# An antibody Fv at a helix–loop–helix surface of ZapB

The surface covered by this antibody Fv consisted of two helical stretches and the short loop between them, where leucines, an isoleucine and a tyrosine lay among many charged side chains. It belonged to the cell division protein ZapB from Clostridiaceae.

Target sequence: MIKVCEKEKLIEELQKVKHRIQILDMIEERLLKMRELAVKAAEYELSKLERDEIGRSIQQLQQEIMLLEKENTEVQ

Starting design: VH: EVQLVESGGGLVQPGGSLRLSCAASGFTIEDFHMHWVRQAPGKGLEWVAYIDPSDDKTDYADSVKGRFTISADTSKNTAYLQMNSLRAEDTAVYYCSRFLIDPSLLPDGFYWGQGTLVTVSS VL: DIQMTQSPSSLSASVGDRVTITCRASQAIDDRLAWYQQKPGKAPKLLIYAASNLQSGVPSRFSGSGSGTDFTLTISSLQPEDFATYYCQSLTRRTTFGQGTKVEIK

The two are predicted to dock like this:
Amino acid sequence: MIKVCEKEKLIEELQKVKHRIQILDMIEERLLKMRELAVKAAEYELSKLERDEIGRSIQQLQQEIMLLEKENTEVQ
Amino acid sequence: EVQLVESGGGLVQPGGSLRLSCAASGFTIEDFHMHWVRQAPGKGLEWVAYIDPSDDKTDYADSVKGRFTISADTSKNTAYLQMNSLRAEDTAVYYCSRFLIDPSLLPDGFYWGQGTLVTVSS
Amino acid sequence: DIQMTQSPSSLSASVGDRVTITCRASQAIDDRLAWYQQKPGKAPKLLIYAASNLQSGVPSRFSGSGSGTDFTLTISSLQPEDFATYYCQSLTRRTTFGQGTKVEIK
């Protein structure tokens, strides 16, 4: 009985850790995309409209990361 | 509807000058790089010059550097190619074009005009 | 400057053949490459952008592949209207074109 209760507690903690890793992976994915866009803006010698589109895309990714950071704190 | 219309081609003697125009409609040239590309009779495509009308940054193929000047008038939505010290090897159809550096960023990025013929002959 | 080397310079093929044209950039350009078809007396027509993306209105028998320095245009089953000259283009500020590949009827 005590051993079964500890197993269920460990499974619950593992699920919490797994969920936090999933959120952190989603944040990392967006940070990597932002880095890719910043490198393009610096290296590709883009037109004005292409640069403006990168700016909009970076703003969107920043907002998504903010929402994911909120979700991560709520899991804890 | 996006359109690019070249004009100003013709027959000119070696050492002469000619000014080409590229009138754009359906978009604002300030938003894009504008290019001139030429094709000699029976030959391939050769890039000539580019301008970013938003900051007037320009660049030229080595074959025309120092002789040709690209410019833009954003109030007329028109790009220009001033060609000086013309040579027989400059004989070509000259195209105005708009294309993207990274087409994954924006849709509908590629347009060519009909071309204007420049013949440099004695 | 980036040099675009196209191969072959010309080829002869029959209707229904699979045709492959290659383009090599002297420096890595990621996927910043376009393919064009040109018929005599006409401006170039875009076929493929960003190395592999089919332009709207272009038949699905055309496909592009490659990244970095080596790129391929493939016509899976050649049609009579496909006899033309094909060019690759680097999508860079100082853009350059391959010398062209003329596809002729056998």

All structures and effects described here came from computation, not from experiment. Each mutant was made from the best design so far, called the template, and compared with it. Numbering runs sequentially along each chain. Binder residues are marked VH or VL, and all others are ZapB's.

## The VH loops along the target loop and second helix

Isoleucine in place of VH Leu105, in CDR-H3, was assessed, and the predicted verdict was neutral. Leucine had rested against ZapB's Glu50 and Ile54, while isoleucine met Glu53 and Ile54. Either greasy side chain seemed able to cover this part of the helix, and the template kept leucine.

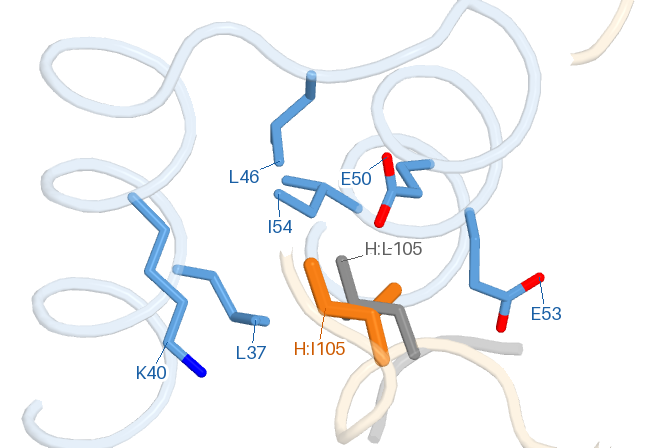
Isoleucine in place of VH Leu105 near ZapB's Glu50, Glu53 and Ile54, with the old side chain gray, the new one orange and target residues blue. Here and below, any dashes link polar atoms that lie close in one sampled model; some don't hold up in repeat predictions, and the text doesn't count them.

With isoleucine in place of VH Phe32, in CDR-H1, binding was predicted to improve. The ring had leaned on Leu49, whereas isoleucine only grazed Ser47 and Leu49, and neighboring VH His33 lost its hold on Leu46. These thinner contacts did not explain the gain. The mutant became the template.

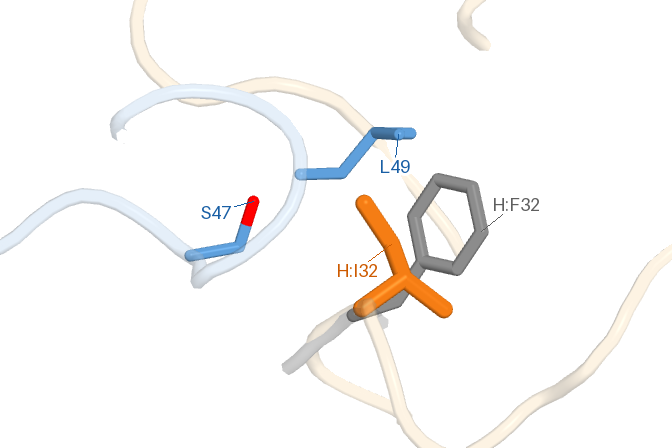
Isoleucine in place of VH Phe32, beside ZapB's Ser47 and Leu49.

The modelled outcome of leucine in place of VH Ile101 and valine in place of VH Leu106, both in CDR-H3, was a less stable complex. Valine preserved the contacts with Leu49 and Glu53. The new leucine kept Leu46 and a backbone hydrogen bond to Glu50 but lost Tyr44, which may have contributed. Neither change was kept.

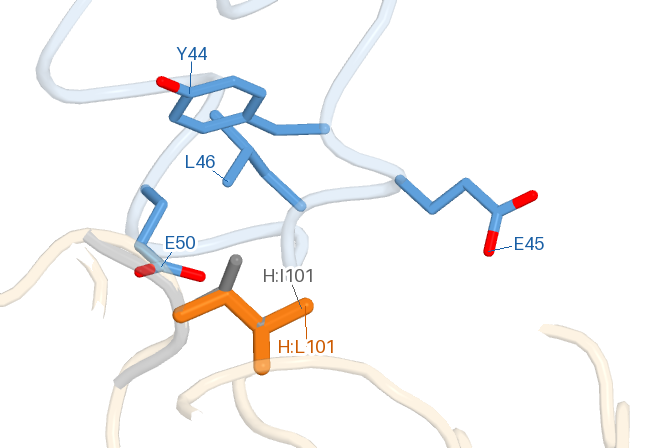
Leucine in place of VH Ile101, with ZapB's Tyr44, Leu46 and Glu50.

## Both chains around Tyr44 and Glu45

For tyrosine in place of VH Asp31, glutamate in place of VL Asp30 and tyrosine in place of VL Arg93, the computed consequence was weaker binding. The VH tyrosine lay against Lys48, and the CDR-L1 glutamate retained a hydrogen bond to Tyr44. In CDR-L3, tyrosine still touched Glu45 but could not replace arginine's salt bridge, while VH Ile101 slipped off Tyr44. No single change could be blamed, and all were dropped.

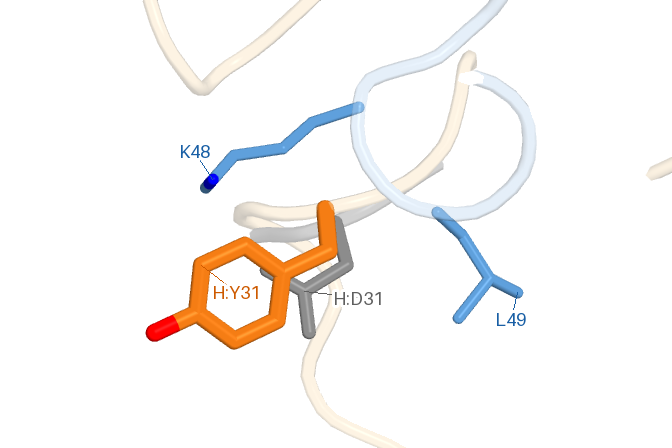
Tyrosine in place of VH Asp31, next to ZapB's Lys48 and Leu49.

Tyrosine in place of VL Arg32, in CDR-L1, drew a predicted verdict of a large loss. Arginine had lain against Tyr44, as its long, flat-tipped side chain often does with aromatic rings. The mutant could not be placed reliably on ZapB, so there were no new contacts to interpret. Arginine stayed.

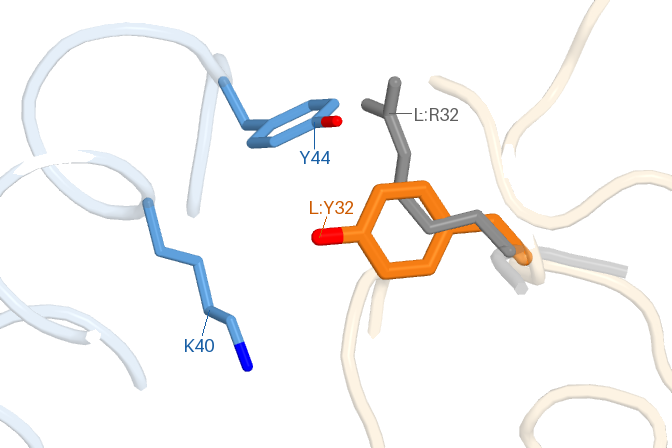
Tyrosine in place of VL Arg32, with ZapB's Lys40 and Tyr44.

## CDR-H3 and CDR-L3 among the glutamates

With alanine in place of VH Leu106, binding was expected to be about the same. Leucine had reached Leu49 and Glu53, while alanine made no lasting contact, suggesting that this packing contributed little. The template was unchanged.

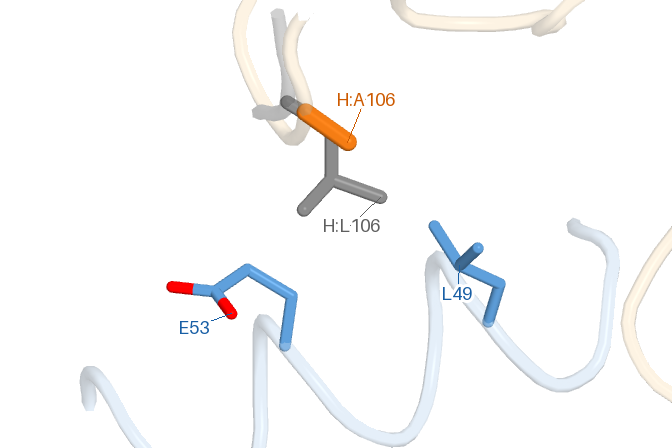
Alanine in place of VH Leu106, near ZapB's Leu49 and Glu53.

The outcome of arginine in place of VH Leu100 and isoleucine in place of VL Arg93 was a complex of similar predicted stability. The VH change traded packing against Glu50 for a salt bridge to Glu53. The VL change gave up the salt bridge to Glu45 while still touching it. The effects may have cancelled, or both may have been small. Neither change was adopted.

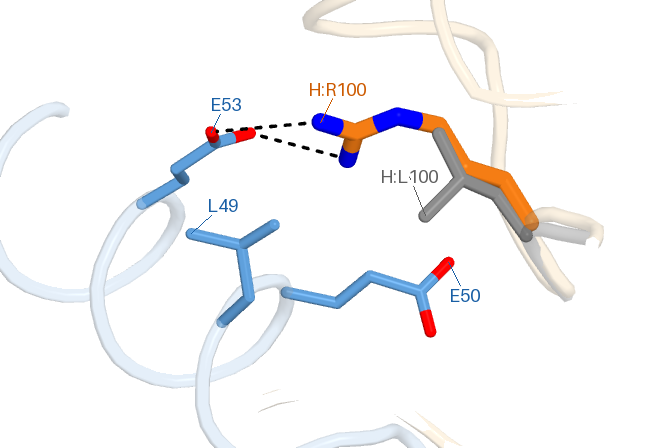
Arginine in place of VH Leu100, with ZapB's Leu49, Glu50 and Glu53.

When valine stood in place of VH Ile101 and aspartate in place of VL Arg93, modelled binding worsened. Valine kept isoleucine's partners, though with less hydrophobic surface to offer. Aspartate lost the salt bridge and put a negative charge beside Glu45. Looser packing and repulsion were both plausible causes, and the pair was discarded.

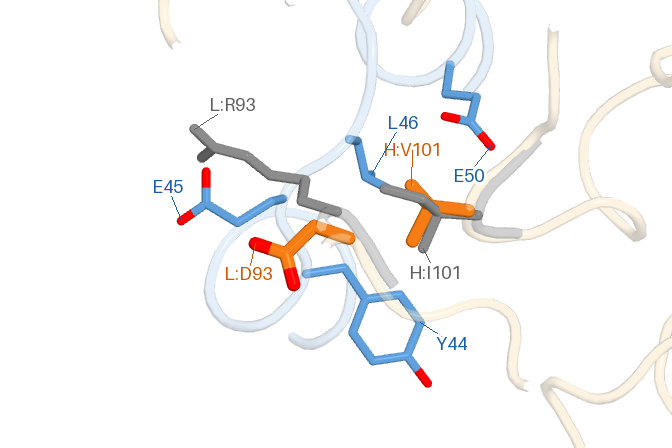
Valine in place of VH Ile101 and aspartate in place of VL Arg93, with ZapB's Tyr44, Glu45 and Leu46.

## The patch between the helices and its rim

Aspartate in place of VH Thr28 and tyrosine in place of VH Asp102 were assessed together, and the predicted verdict was a gain. VH position 28, in CDR-H1, had no stable contact before or after. In CDR-H3, the old aspartate had formed a salt bridge with Lys40. Tyrosine instead spread across Leu37, Lys40, Tyr44 and Ile54, keeping the backbone hydrogen bond to Glu50. Covering this largely hydrophobic patch probably helped, although neither change was tested alone. Both entered the template.

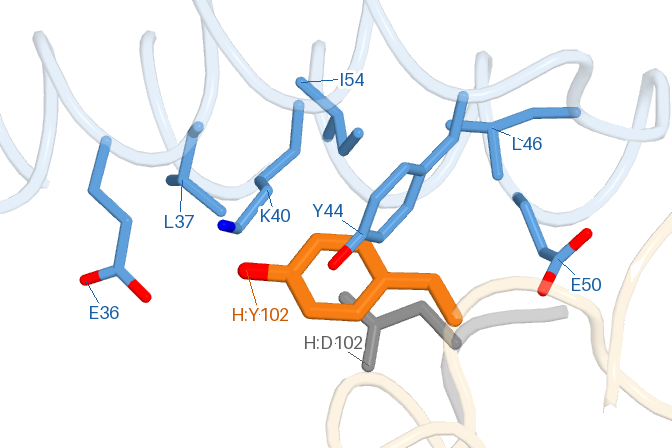
Tyrosine in place of VH Asp102, among ZapB's Leu37, Lys40, Tyr44 and Ile54.

With glutamate in place of VH Asp55, proline in place of VH Leu100 and threonine in place of VL Arg93, binding was expected to improve. In CDR-H2, the longer glutamate formed a salt bridge with Arg51, where aspartate had found no steady partner. Proline only brushed Glu50, and threonine exchanged the salt bridge to Glu45 for a hydrogen bond. The credit could not be divided, and all three were carried forward.

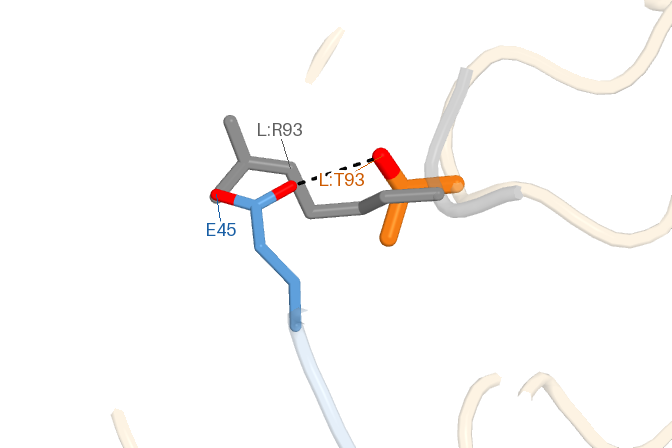
Threonine in place of VL Arg93, beside ZapB's Glu45.

The computed outcome of leucine in place of VH Pro100, phenylalanine in place of VH Tyr102 and arginine in place of VL Thr93 was a destabilized complex. Phenylalanine kept tyrosine's partners and added Leu46, while the two reversions restored their earlier contacts with Glu50 and Glu45. Elsewhere, VH Asp31 lost a backbone hydrogen bond to Ser47 and VH His33 left Leu46. The contacts pointed to no clear culprit, and the template stood.

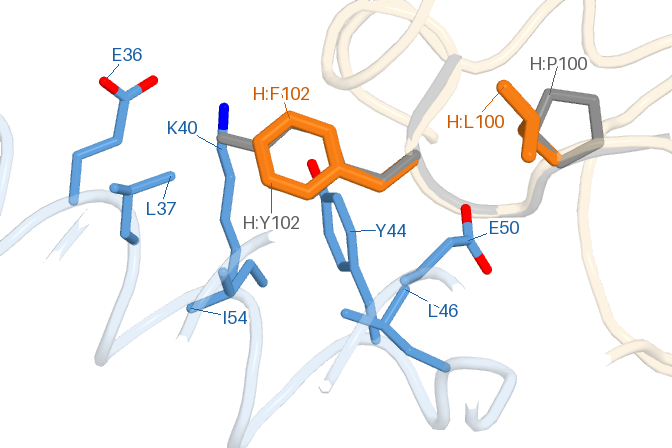
Phenylalanine in place of VH Tyr102 and leucine in place of VH Pro100, with ZapB's Leu37, Tyr44, Leu46 and Glu50.

For glutamate in place of VH Arg98, leucine in place of VH Ile101 and tyrosine in place of VH Leu105, predicted binding held. Glutamate lost arginine's faint touch on Leu49, and leucine again missed Tyr44. Tyrosine left Glu50 but reached Leu37, hydrogen bonding to Ser57 and the backbone of Glu53 and Ile54. Those additions may have offset the losses, but none of the changes was kept.

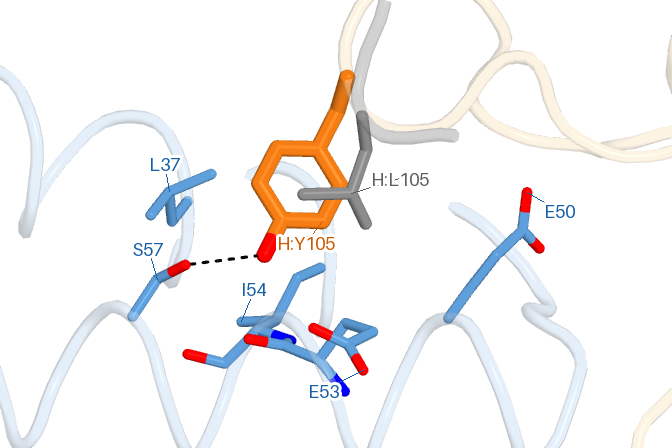
Tyrosine in place of VH Leu105, with ZapB's Leu37, Glu53, Ile54 and Ser57.

Arginine in place of VH Pro100 and glutamate in place of VH Tyr102 received a computed verdict of a loss. Arginine paired with Glu53 and glutamate with Lys40, but the ring's contacts with Leu37, Tyr44 and Ile54 vanished. Salt bridges were apparently a poor exchange for that coverage, and the mutant was set aside.

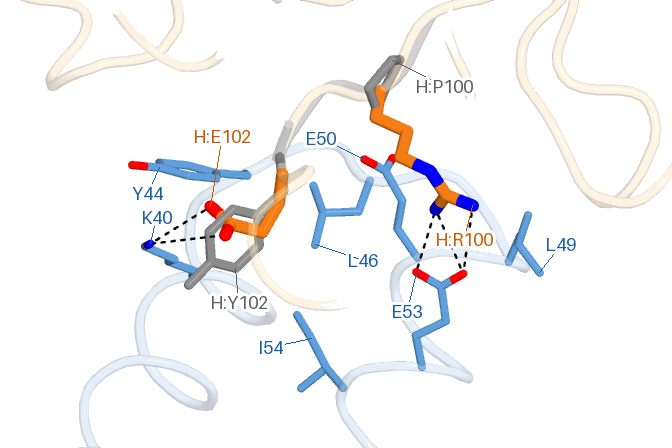
Glutamate in place of VH Tyr102 and arginine in place of VH Pro100, with ZapB's Lys40, Tyr44, Glu53 and Ile54.

## The flanks of the interface

With threonine in place of VH Ile32, leucine in place of VH Glu55 and proline in place of VH Leu105, binding was predicted to be severely compromised. Threonine only skimmed Ser47, and leucine touched Arg51 without a salt bridge. Proline lost Glu50, Glu53 and Ile54 and scarcely reached Lys40. The whole binder shifted, and VH Ile101 came away from Tyr44 and Leu46. Proline's constrained backbone may have reshaped CDR-H3, but its effect was not isolated. The template was retained.

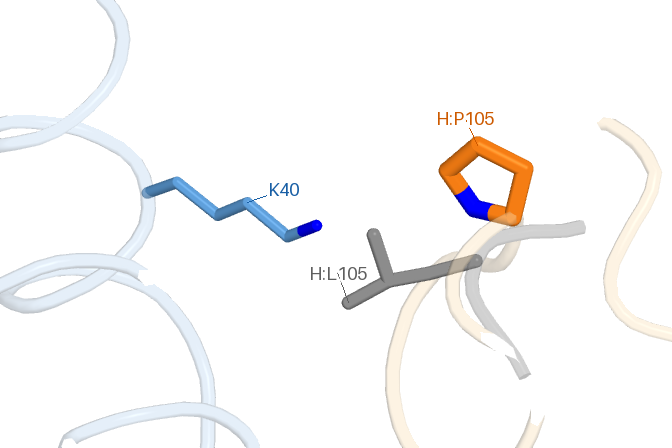
Proline in place of VH Leu105 near ZapB's Lys40, with the old binder laid onto the new pose.

The modelled outcome of glutamate in place of VH Tyr50, tryptophan in place of VL Asp30 and methionine in place of VL Arg32 was a much less stable complex. The CDR-H2 glutamate lost a marginal contact with Glu45. Tryptophan lay against Val39 and Lys40 but gave up aspartate's salt bridge to Lys40 and hydrogen bond to Tyr44. Methionine touched Lys40 and Tyr44, while VH Tyr102 parted from Tyr44. Disruption around Tyr44 was a plausible cause, and these changes were rejected.

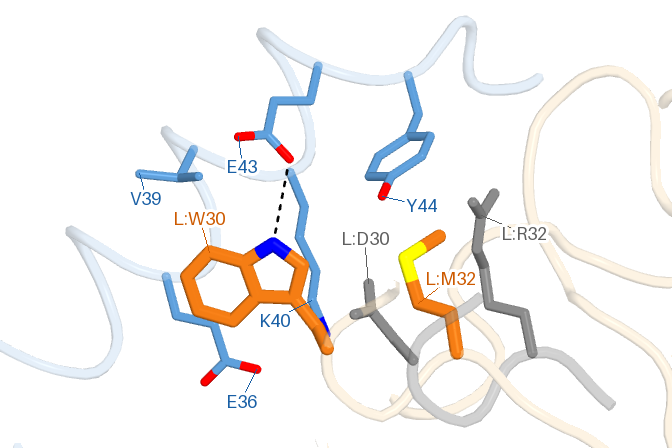
Tryptophan in place of VL Asp30 and methionine in place of VL Arg32, with ZapB's Val39, Lys40 and Tyr44.

## The whole interface

The best design carried VH Asp28, Ile32, Glu55, Pro100 and Tyr102, together with VL Thr93. It was predicted to bind far better than the start, with moderate confidence in the modelled interface.

Final design: VH: EVQLVESGGGLVQPGGSLRLSCAASGFDIEDIHMHWVRQAPGKGLEWVAYIDPSEDKTDYADSVKGRFTISADTSKNTAYLQMNSLRAEDTAVYYCSRFPIYPSLLPDGFYWGQGTLVTVSS VL: DIQMTQSPSSLSASVGDRVTITCRASQAIDDRLAWYQQKPGKAPKLLIYAASNLQSGVPSRFSGSGSGTDFTLTISSLQPEDFATYYCQSLTTRTTFGQGTKVEIK

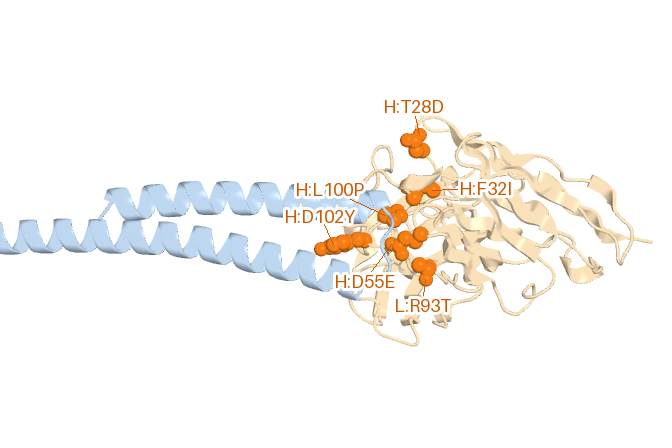
The final complex, with ZapB pale blue, the binder pale orange and side chains that differ from the start as orange spheres.

The predictions favored a hydrophobic center supplied by CDR-H3: isoleucine at VH 101 against Tyr44 and Leu46, tyrosine at VH 102 between the helices, and backbone hydrogen bonds from both to Glu50. Leucine or isoleucine at VH 105 covered Ile54, whereas VH 106 needed little bulk. At VH 32, isoleucine was preferred to phenylalanine, the only gain traced to a single change.

Around that center, the favored design had polar partners: VH Asp31 along the backbone from Ser47 to Leu49, VH Glu55 at Arg51, VL Thr93 at Glu45, and VL Asp30 and Arg32 at Tyr44. The predictions argued most directly against tyrosine at VL 32. With less certainty, because the changes came in groups, they also disfavored acids at VH 102 or VL 93, proline at VH 105, and hydrophobic replacements for the charged CDR-L1 pair beside Tyr44.